Client: The target is the lipocalin Cav p 2.0101-like, from Muridae.
Target sequence: MEALWLALVFTWICSRSGSNGQLNVTQISGDWHTIAIAATEIDVITDDGLLKLFFRHLECSKQCKEIILTFYGEVDEECEKFEVKAQNRYLDWFTFTYSGDRYFKIKYVSSASMIIFGYYLKDELYSKYVFILLGKGNSVSEADQQKFTDAYNSIGMSKENVRYLLDKDICPK
Starting nanobody sequence: QVQLQESGGGLVQAGGSLRLSCAASGSSLIPELMGWYRQAPGKQREFVAISLGDDIKYAGSVKGRFTISRDNAKNTVYLQMNSLEPEDTAVYYCNVVYDDKVYWGQGTQVTVSA

A model of the two together, with the target as the first chain:
Amino acid sequence: MEALWLALVFTWICSRSGSNGQLNVTQISGDWHTIAIAATEIDVITDDGLLKLFFRHLECSKQCKEIILTFYGEVDEECEKFEVKAQNRYLDWFTFTYSGDRYFKIKYVSSASMIIFGYYLKDELYSKYVFILLGKGNSVSEADQQKFTDAYNSIGMSKENVRYLLDKDICPK
Amino acid sequence: QVQLQESGGGLVQAGGSLRLSCAASGSSLIPELMGWYRQAPGKQREFVAISLGDDIKYAGSVKGRFTISRDNAKNTVYLQMNSLEPEDTAVYYCNVVYDDKVYWGQGTQVTVSA
């Protein structure tokens, strides 16, 4: 009797959180590819930029309290694969270690696209913000492209802060 | 709708202490990411301290001397600055991220005299 009541209350709370379009475990897990990245400092996403990341897979575990991120970084036209565990730390924010501590949240996710908002922190550097547009295919809809544009515009970025990376992705599939 | 009000700056002798406050107002919202940055004349703004809940980071130059804390009931972030040095002279800015929006305060001047 009490277990059934607790299950009903728990389901109601979880459904409310999911209905806000935030975290949906079945939509987050899967294969994802980097379409575009917007950054306050463009050098972190150009050439051998630290945040020029080519995503491949996201996998939720522990009801998305943990997300395993699979991506490639590129240095001197060579790809290195990374698998890192991101942990939910506070509210809907995650942190993981990749050349220092990285902070992110999933701003938007659907069956076709995902937008990640990141806060890059490096010792002695002024705040760096990034938005990453992930897709299931080689492109995203005009509506999802507009969501990405609205996201980076909202903090003062412009198209000069954006790089489209699909044609730059030389890393293994 | 979030507004930040900084206070607690001023003039202090080397070796002294100051406590900065950053009060967030608007609604009963809880800021997600809160931090302190500073900018000395002719230099770029640099990271001082950041809080994501209980996850706290400091710049190497202030570690052990500065302490960030927060009071969620008052929606306020603090920076306790001890053992101040002339090199700490700067405008100190509060920064808050809420609902993927970034808010900055107007800054408060800290001046450390020899």
All structures and outcomes here are computed, not measured: whether a mutation helps or hurts is judged from how a structure prediction model scores the modelled interface.

Client: The first round pairs E32Q in CDR1 with V102M in CDR3. What happens?

Consultant: The pair scores below the starting design, which remains the running best. Binder Glu32 hydrogen-bonds to and packs against target Trp93, and forms a salt bridge with target Lys105, despite sitting near the like-charged Asp92. Gln32 keeps only a contact with target Leu91. Met102 still touches target Tyr129 and Ile155, as Val102 does. A likely factor is charge, since neutral Gln cannot form a salt bridge, but the two mutations are not separated.

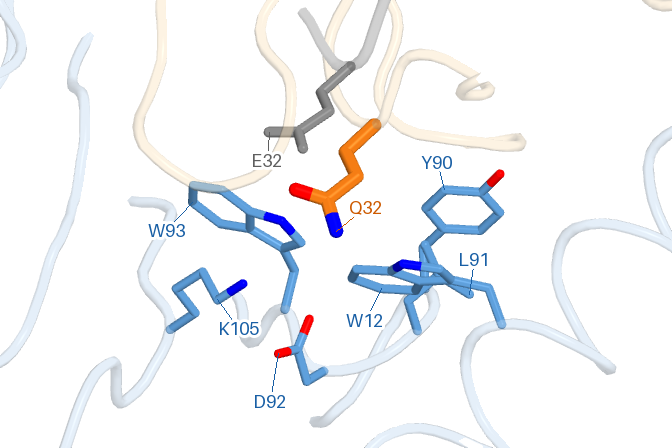
E32Q, with the old side chain in gray, the new one in orange and target residues, including Leu91, Trp93 and Lys105, in blue. Dashes in these pictures mark polar contacts in a single prediction; a bond that most other predictions lack is treated as absent in the text.

Client: Next is V97I alone, in CDR3. Val97 rests on target Phe117. Does one more carbon matter?

Consultant: It scores above the starting design, so V97I is carried forward. Ile97 keeps Phe117 and also reaches target Trp93. Elsewhere, binder Asn95 loses its hydrogen bond to target Tyr129, and Arg45 its contact with Tyr126. The larger nonpolar side chain probably suits this aromatic patch enough to outweigh those losses.

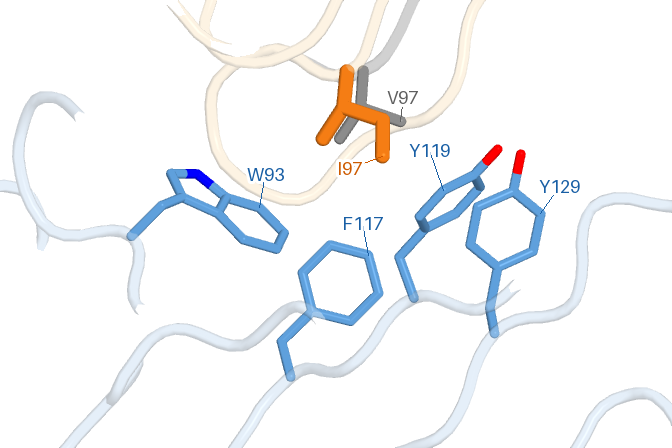
V97I, shown with target Trp93, Phe117, Tyr119 and Tyr129.

Client: Then I30P, in CDR1. Ile30 only grazes target Tyr90. What does proline do there?

Consultant: The modelled interface deteriorates, and the running best is unchanged. Pro30 actually gains contacts, with target Trp5 and Val9, and binder Val102 picks up Ile155. The contacts therefore don't explain the result; proline's rigidity may disturb the loop, but that is a guess.

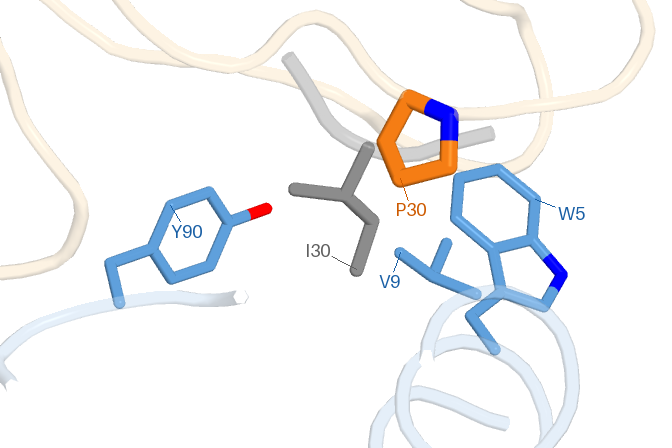
I30P, shown with target Trp5, Val9 and Tyr90.

Client: This round combines I50L in CDR2 with D100I in CDR3. Asp100 has salt bridges with target Lys105 and Lys107. Can the design afford to lose them?

Consultant: It scores above the running best and replaces it, with both mutations kept. Leu50 holds the same target tyrosines as Ile50, 103 and 119. Ile100 gives up the charge pairing but packs against Lys107, Phe117, Phe131 and Ala151 of the target. Neighbouring binder Asp99 now forms salt bridges with both lysines. One reading is that a nonpolar residue suits the mostly nonpolar surroundings of position 100 while Asp99 supplies the charge, though the round doesn't isolate D100I.

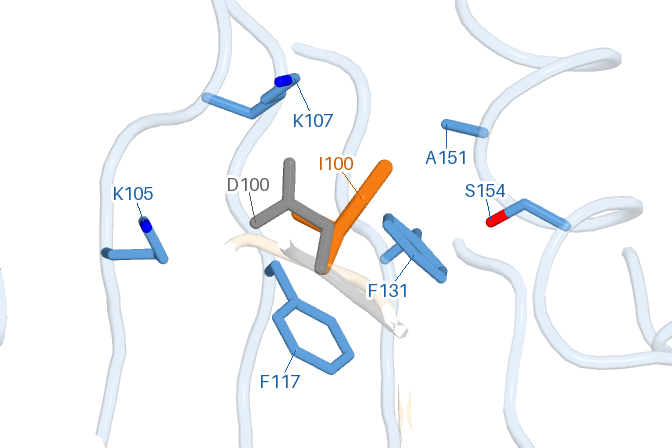
D100I, shown with target residues including Lys105, Lys107, Phe117, Phe131 and Ala151.

Client: Now I30T in CDR1 goes with G53P in CDR2. Ile30 touches target Leu91, and Gly53 grazes Tyr90.

Consultant: The pair scores far below the running best, which stands. The model places neither new side chain with confidence, so the contacts cannot be compared properly. Proline is a rigid replacement for flexible glycine, which may contribute, but neither mutation can be singled out.

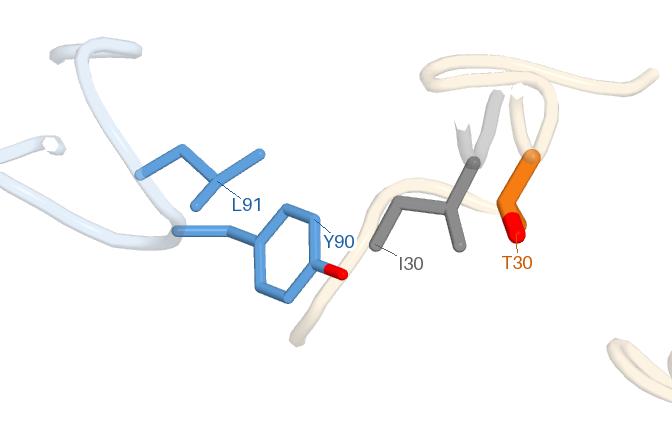
I30T, shown with target Tyr90 and Leu91.

Client: What about L52I in CDR2 with D99N in CDR3? Both new residues closely resemble the old ones in size.

Consultant: The modelled interface deteriorates even so, and neither mutation is kept. Leu52 packs against target Tyr90, Trp93 and Tyr103; Ile52 loses Trp93. Asp99 has salt bridges with target Lys105 and Lys107, whereas Asn99 only grazes them. Loss of negative charge beside two lysines is a plausible cause, but the shares of the two mutations are unknown.

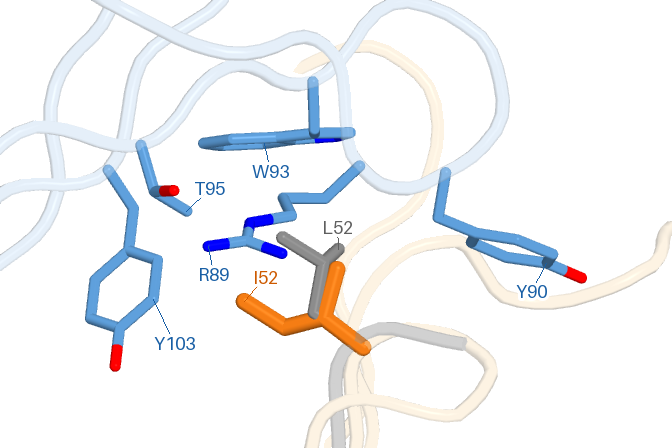
L52I, shown with target residues including Tyr90, Trp93 and Tyr103.

Client: Suppose position 52 becomes aromatic instead: L52F in CDR2, with N95D in CDR3.

Consultant: That scores far below the running best, which stays in place. Yet Phe52 keeps all of Leu52's partners and adds target Thr95, Asp95 hydrogen-bonds to target Tyr129, and binder Asp55 gains a salt bridge with Arg89. The one listed loss, binder Arg70's hydrogen bond to Tyr90, hardly accounts for so large a drop. The contacts leave it unexplained.

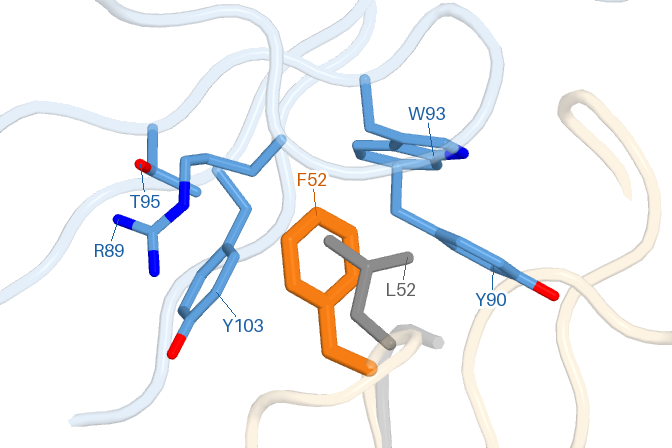
L52F, shown with target residues including Tyr90, Trp93, Thr95 and Tyr103.

Client: Next come P31L in CDR1 and D55G in CDR2. Pro31 and Asp55 both sit at the fringe: one grazes target Tyr90, the other Arg89, Thr95 and Tyr103.

Consultant: The pair scores above the running best, and both mutations are carried forward. Leu31 lightly touches Tyr90 and Leu91, while Gly55 has no steady contact. Binder Asp99 exchanges its salt bridge with target Lys105 for a backbone hydrogen bond to the same residue. These small shifts don't clearly explain the gain, and the mutations aren't tested apart.

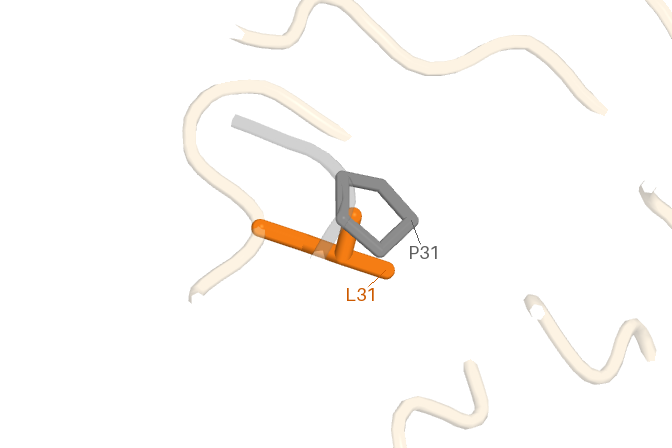
P31L, with no target residue close enough to be drawn.

Client: G53I in CDR2 and D99I in CDR3 come next. Isoleucine is already present at 100; how does it fare at 99?

Consultant: The pair scores far below the running best, so nothing changes. Asp99 holds a salt bridge with target Lys107 and a backbone hydrogen bond to Lys105. Neither new isoleucine is confidently placed. An uncharged side chain cannot replace that salt bridge, which probably matters, though G53I may also do harm.

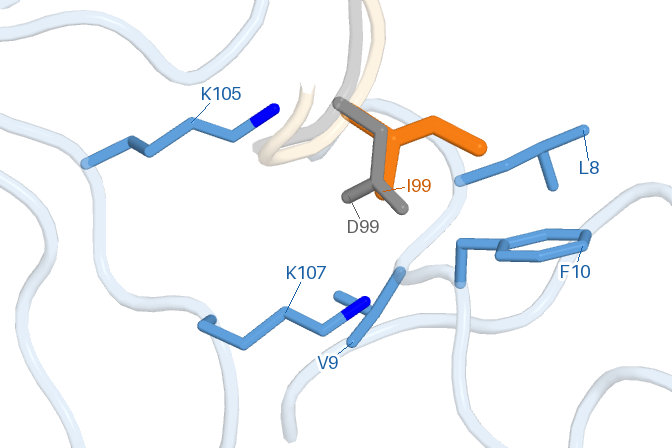
D99I, laid onto the earlier design's pose, with target residues including Lys105 and Lys107.

Client: Then G53T in CDR2 joins I97V, which returns position 97 to its original valine.

Consultant: The modelled interface deteriorates badly, and the running best holds. Thr53 packs against target Tyr90, and binder Leu31 gains a backbone hydrogen bond to that tyrosine. But Val97 loses target Tyr119, keeping Trp93 and Phe117, and binder Leu52 loses Tyr90 and Trp93. The smaller side chain at 97 may fill the aromatic patch less well, consistent with the V97I round, but G53T could share the blame.

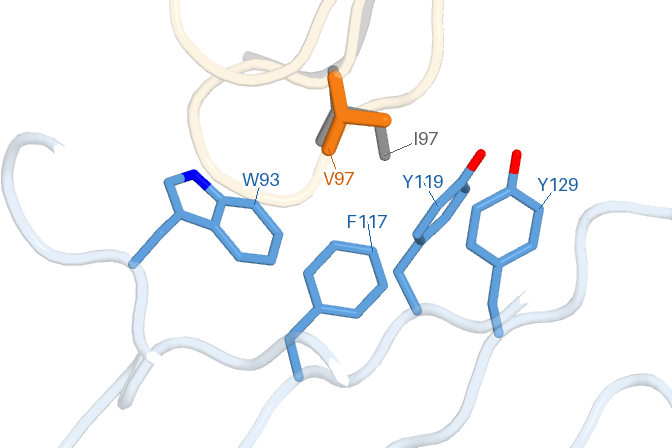
I97V, shown with target Trp93, Phe117, Tyr119 and Tyr129.

Client: Two larger aromatics follow: I30W in CDR1 and I100F in CDR3.

Consultant: The score is about level with the running best, which is retained. Trp30 moves to target Leu8. Phe100 keeps Lys107 and Phe117 and gains Lys105 and Ile106, but gives up Phe131 and Ala151. Binder Asp99 also loses its links to both lysines. Gains and losses may roughly cancel; position 100 at least remains nonpolar.

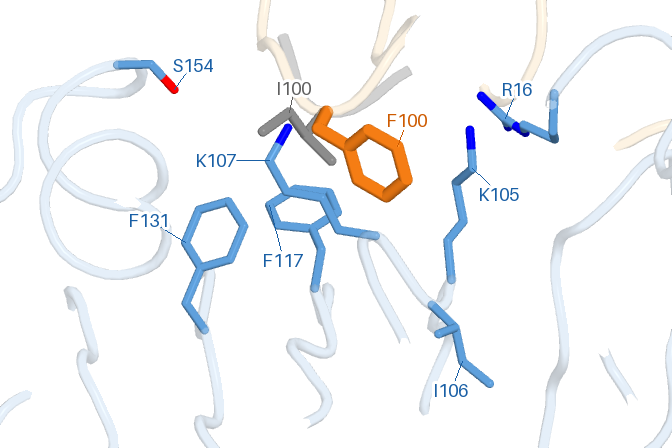
I100F, shown with target residues including Lys105, Ile106, Lys107, Phe117 and Phe131.

Client: And I100Y in CDR3, paired with G53V in CDR2?

Consultant: This one scores below the running best, so both are dropped. Tyr100 hydrogen-bonds to the backbone of target Ile106 and packs against Lys105, Lys107 and Phe117, but loses Phe131 and Ala151. Val53 packs against Tyr90. Meanwhile binder Asp99 loses both lysine links, and Leu52 loses Tyr103. Tyrosine's polar hydroxyl may fit this mostly nonpolar site less well, though G53V clouds the comparison.

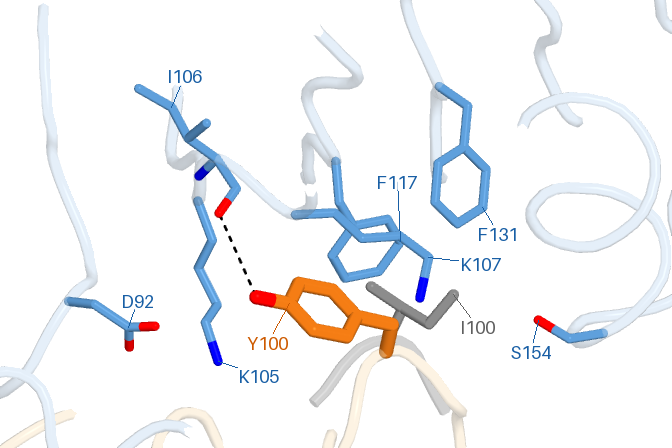
I100Y, shown with target residues including Lys105, Ile106, Lys107 and Phe117.

Client: Now L31A in CDR1, with I100P in CDR3.

Consultant: The pair scores far below the running best, which stays. Ala31 touches only target Tyr90, without Leu91. Pro100 keeps Lys107, Phe117 and Phe131 but loses Ala151, and binder Asp99 loses its backbone hydrogen bond to Lys105. The lost contacts are modest for such a fall; proline's rigidity in the loop is one possible reason.

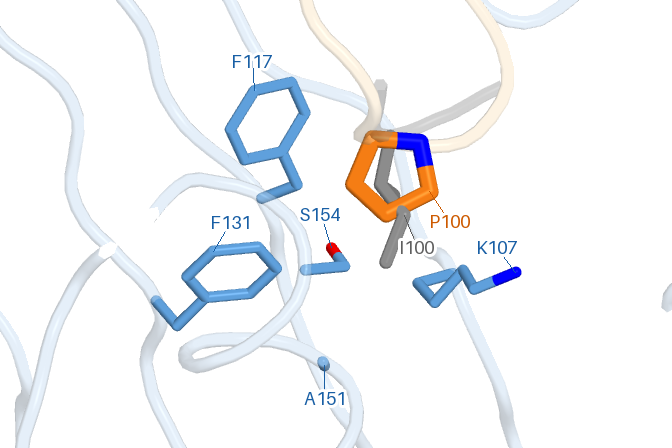
I100P, shown with target residues including Lys107, Phe117, Phe131 and Ala151.

Client: The next round changes E32V in CDR1 and L50Y in CDR2.

Consultant: It scores far below the running best, so neither is adopted. Glu32 still pairs with target Lys105 and Trp93, and Leu50 packs against Tyr103. Neither replacement is confidently placed. Valine cannot supply Glu32's charge, a likely part of the loss, but L50Y is not ruled out.

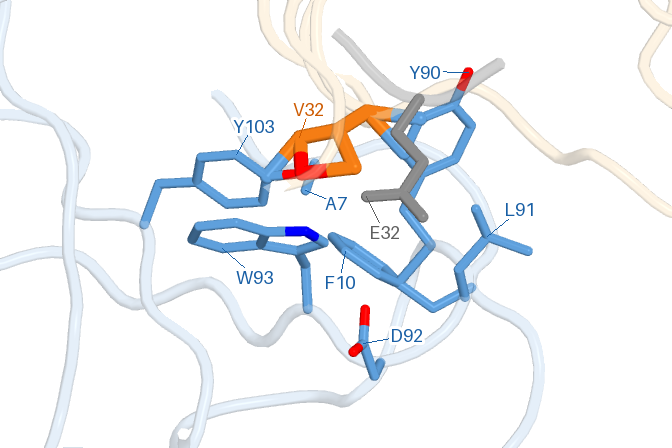
E32V, shown with target residues including Leu91, Asp92, Trp93 and Tyr103.

Client: What if position 50 takes an aromatic without a hydroxyl, L50F alone?

Consultant: There is no real change, and Leu50 is kept. Phe50 holds target Tyr103 and adds Tyr119, while binder Ile97 loses Phe117. That exchange may explain the level score.

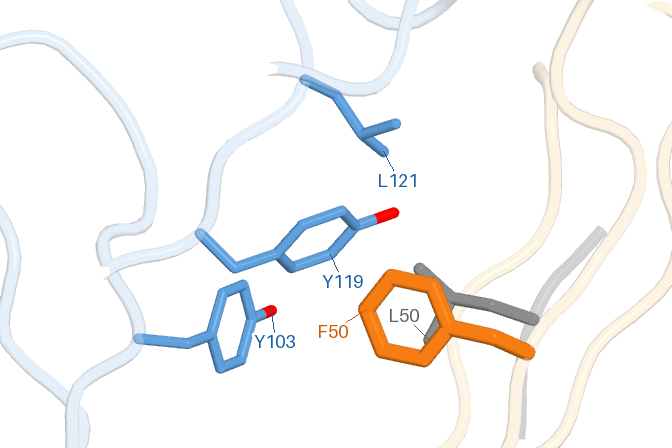
L50F, shown with target Tyr103, Tyr119 and Leu121.

Client: G55N, also alone, puts a polar side chain back at that fringe position in CDR2.

Consultant: It comes out about even, so Gly55 remains. Asn55 only grazes target Arg89 and Tyr103, probably too lightly to matter.

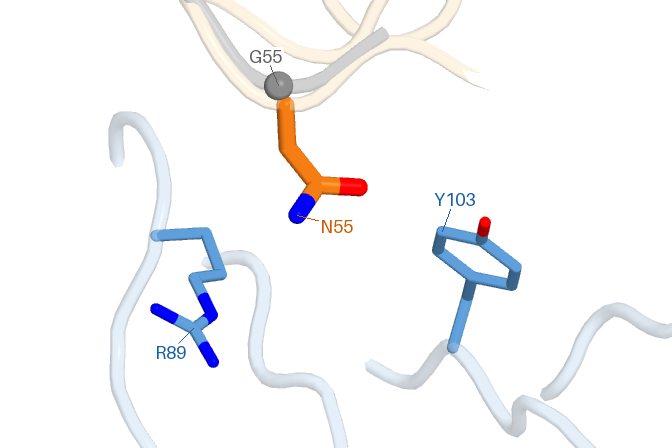
G55N, shown with target Arg89 and Tyr103.

Client: And E32H in CDR1 with L52N in CDR2?

Consultant: The modelled interface deteriorates sharply, and the running best is unchanged. His32 packs against target Leu91 but loses Glu32's links to Trp93 and Lys105. Asn52 merely grazes Tyr90 and Tyr103 and loses Trp93. Losing acidic charge at 32 and nonpolar bulk at 52 fits the drop, but their shares can't be divided.

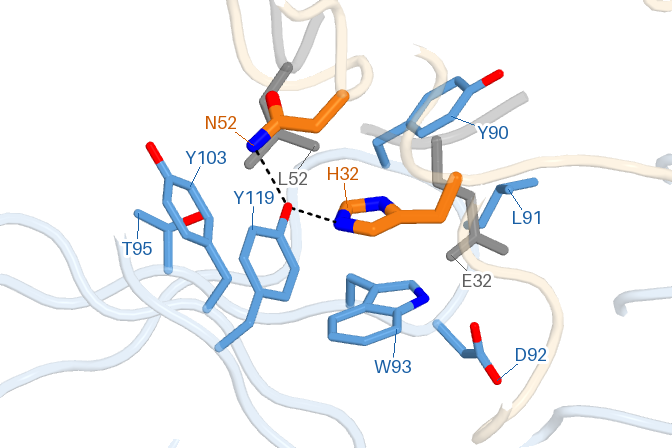
E32H and L52N, shown with target residues including Leu91, Trp93, Lys105's neighbour Tyr103 and Tyr90.

Client: Which design finishes on top?

Consultant: The one carrying V97I, I50L, D100I, P31L and D55G, which scores far above the starting design.
Final sequence: QVQLQESGGGLVQAGGSLRLSCAASGSSLILELMGWYRQAPGKQREFVALSLGDGIKYAGSVKGRFTISRDNAKNTVYLQMNSLEPEDTAVYYCNVIYDIKVYWGQGTQVTVSA

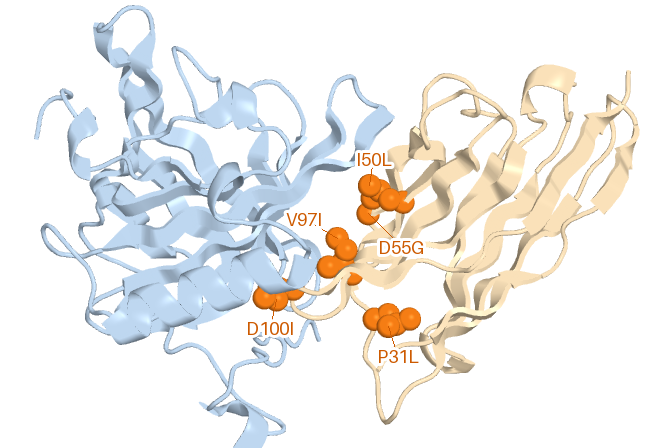
The whole final complex, with the target pale blue, the binder pale orange and the side chains that differ from the start as orange spheres.

Client: So what does this target want from a binder?

Consultant: The predictions favor nonpolar side chains against its aromatic patch, flanked by acids that meet its lysines. At 97, isoleucine is the best-supported choice: it gains alone, and the return to valine falls in a paired round. At 50, leucine and phenylalanine score alike. At 52, leucine outlasts isoleucine, phenylalanine and asparagine, though always in paired rounds. At 100, isoleucine or phenylalanine looks suitable, tyrosine less so and proline poor, again from pairs.

Keep the acids Glu32, facing Lys105, and Asp99, facing Lys107: every round replacing either scores lower, though each has a second mutation. Binder Lys57 also forms salt bridges with target Asp101 and Glu124, but is never varied.

Avoid proline at 30, which scores lower on its own. Leave Gly53 alone too: proline, isoleucine, threonine and valine all appear in losing pairs. Position 55 tolerates glycine or asparagine. Above all, don't just count contacts, since several rounds gain them and still score lower. Whether any of these designs really binds remains unknown.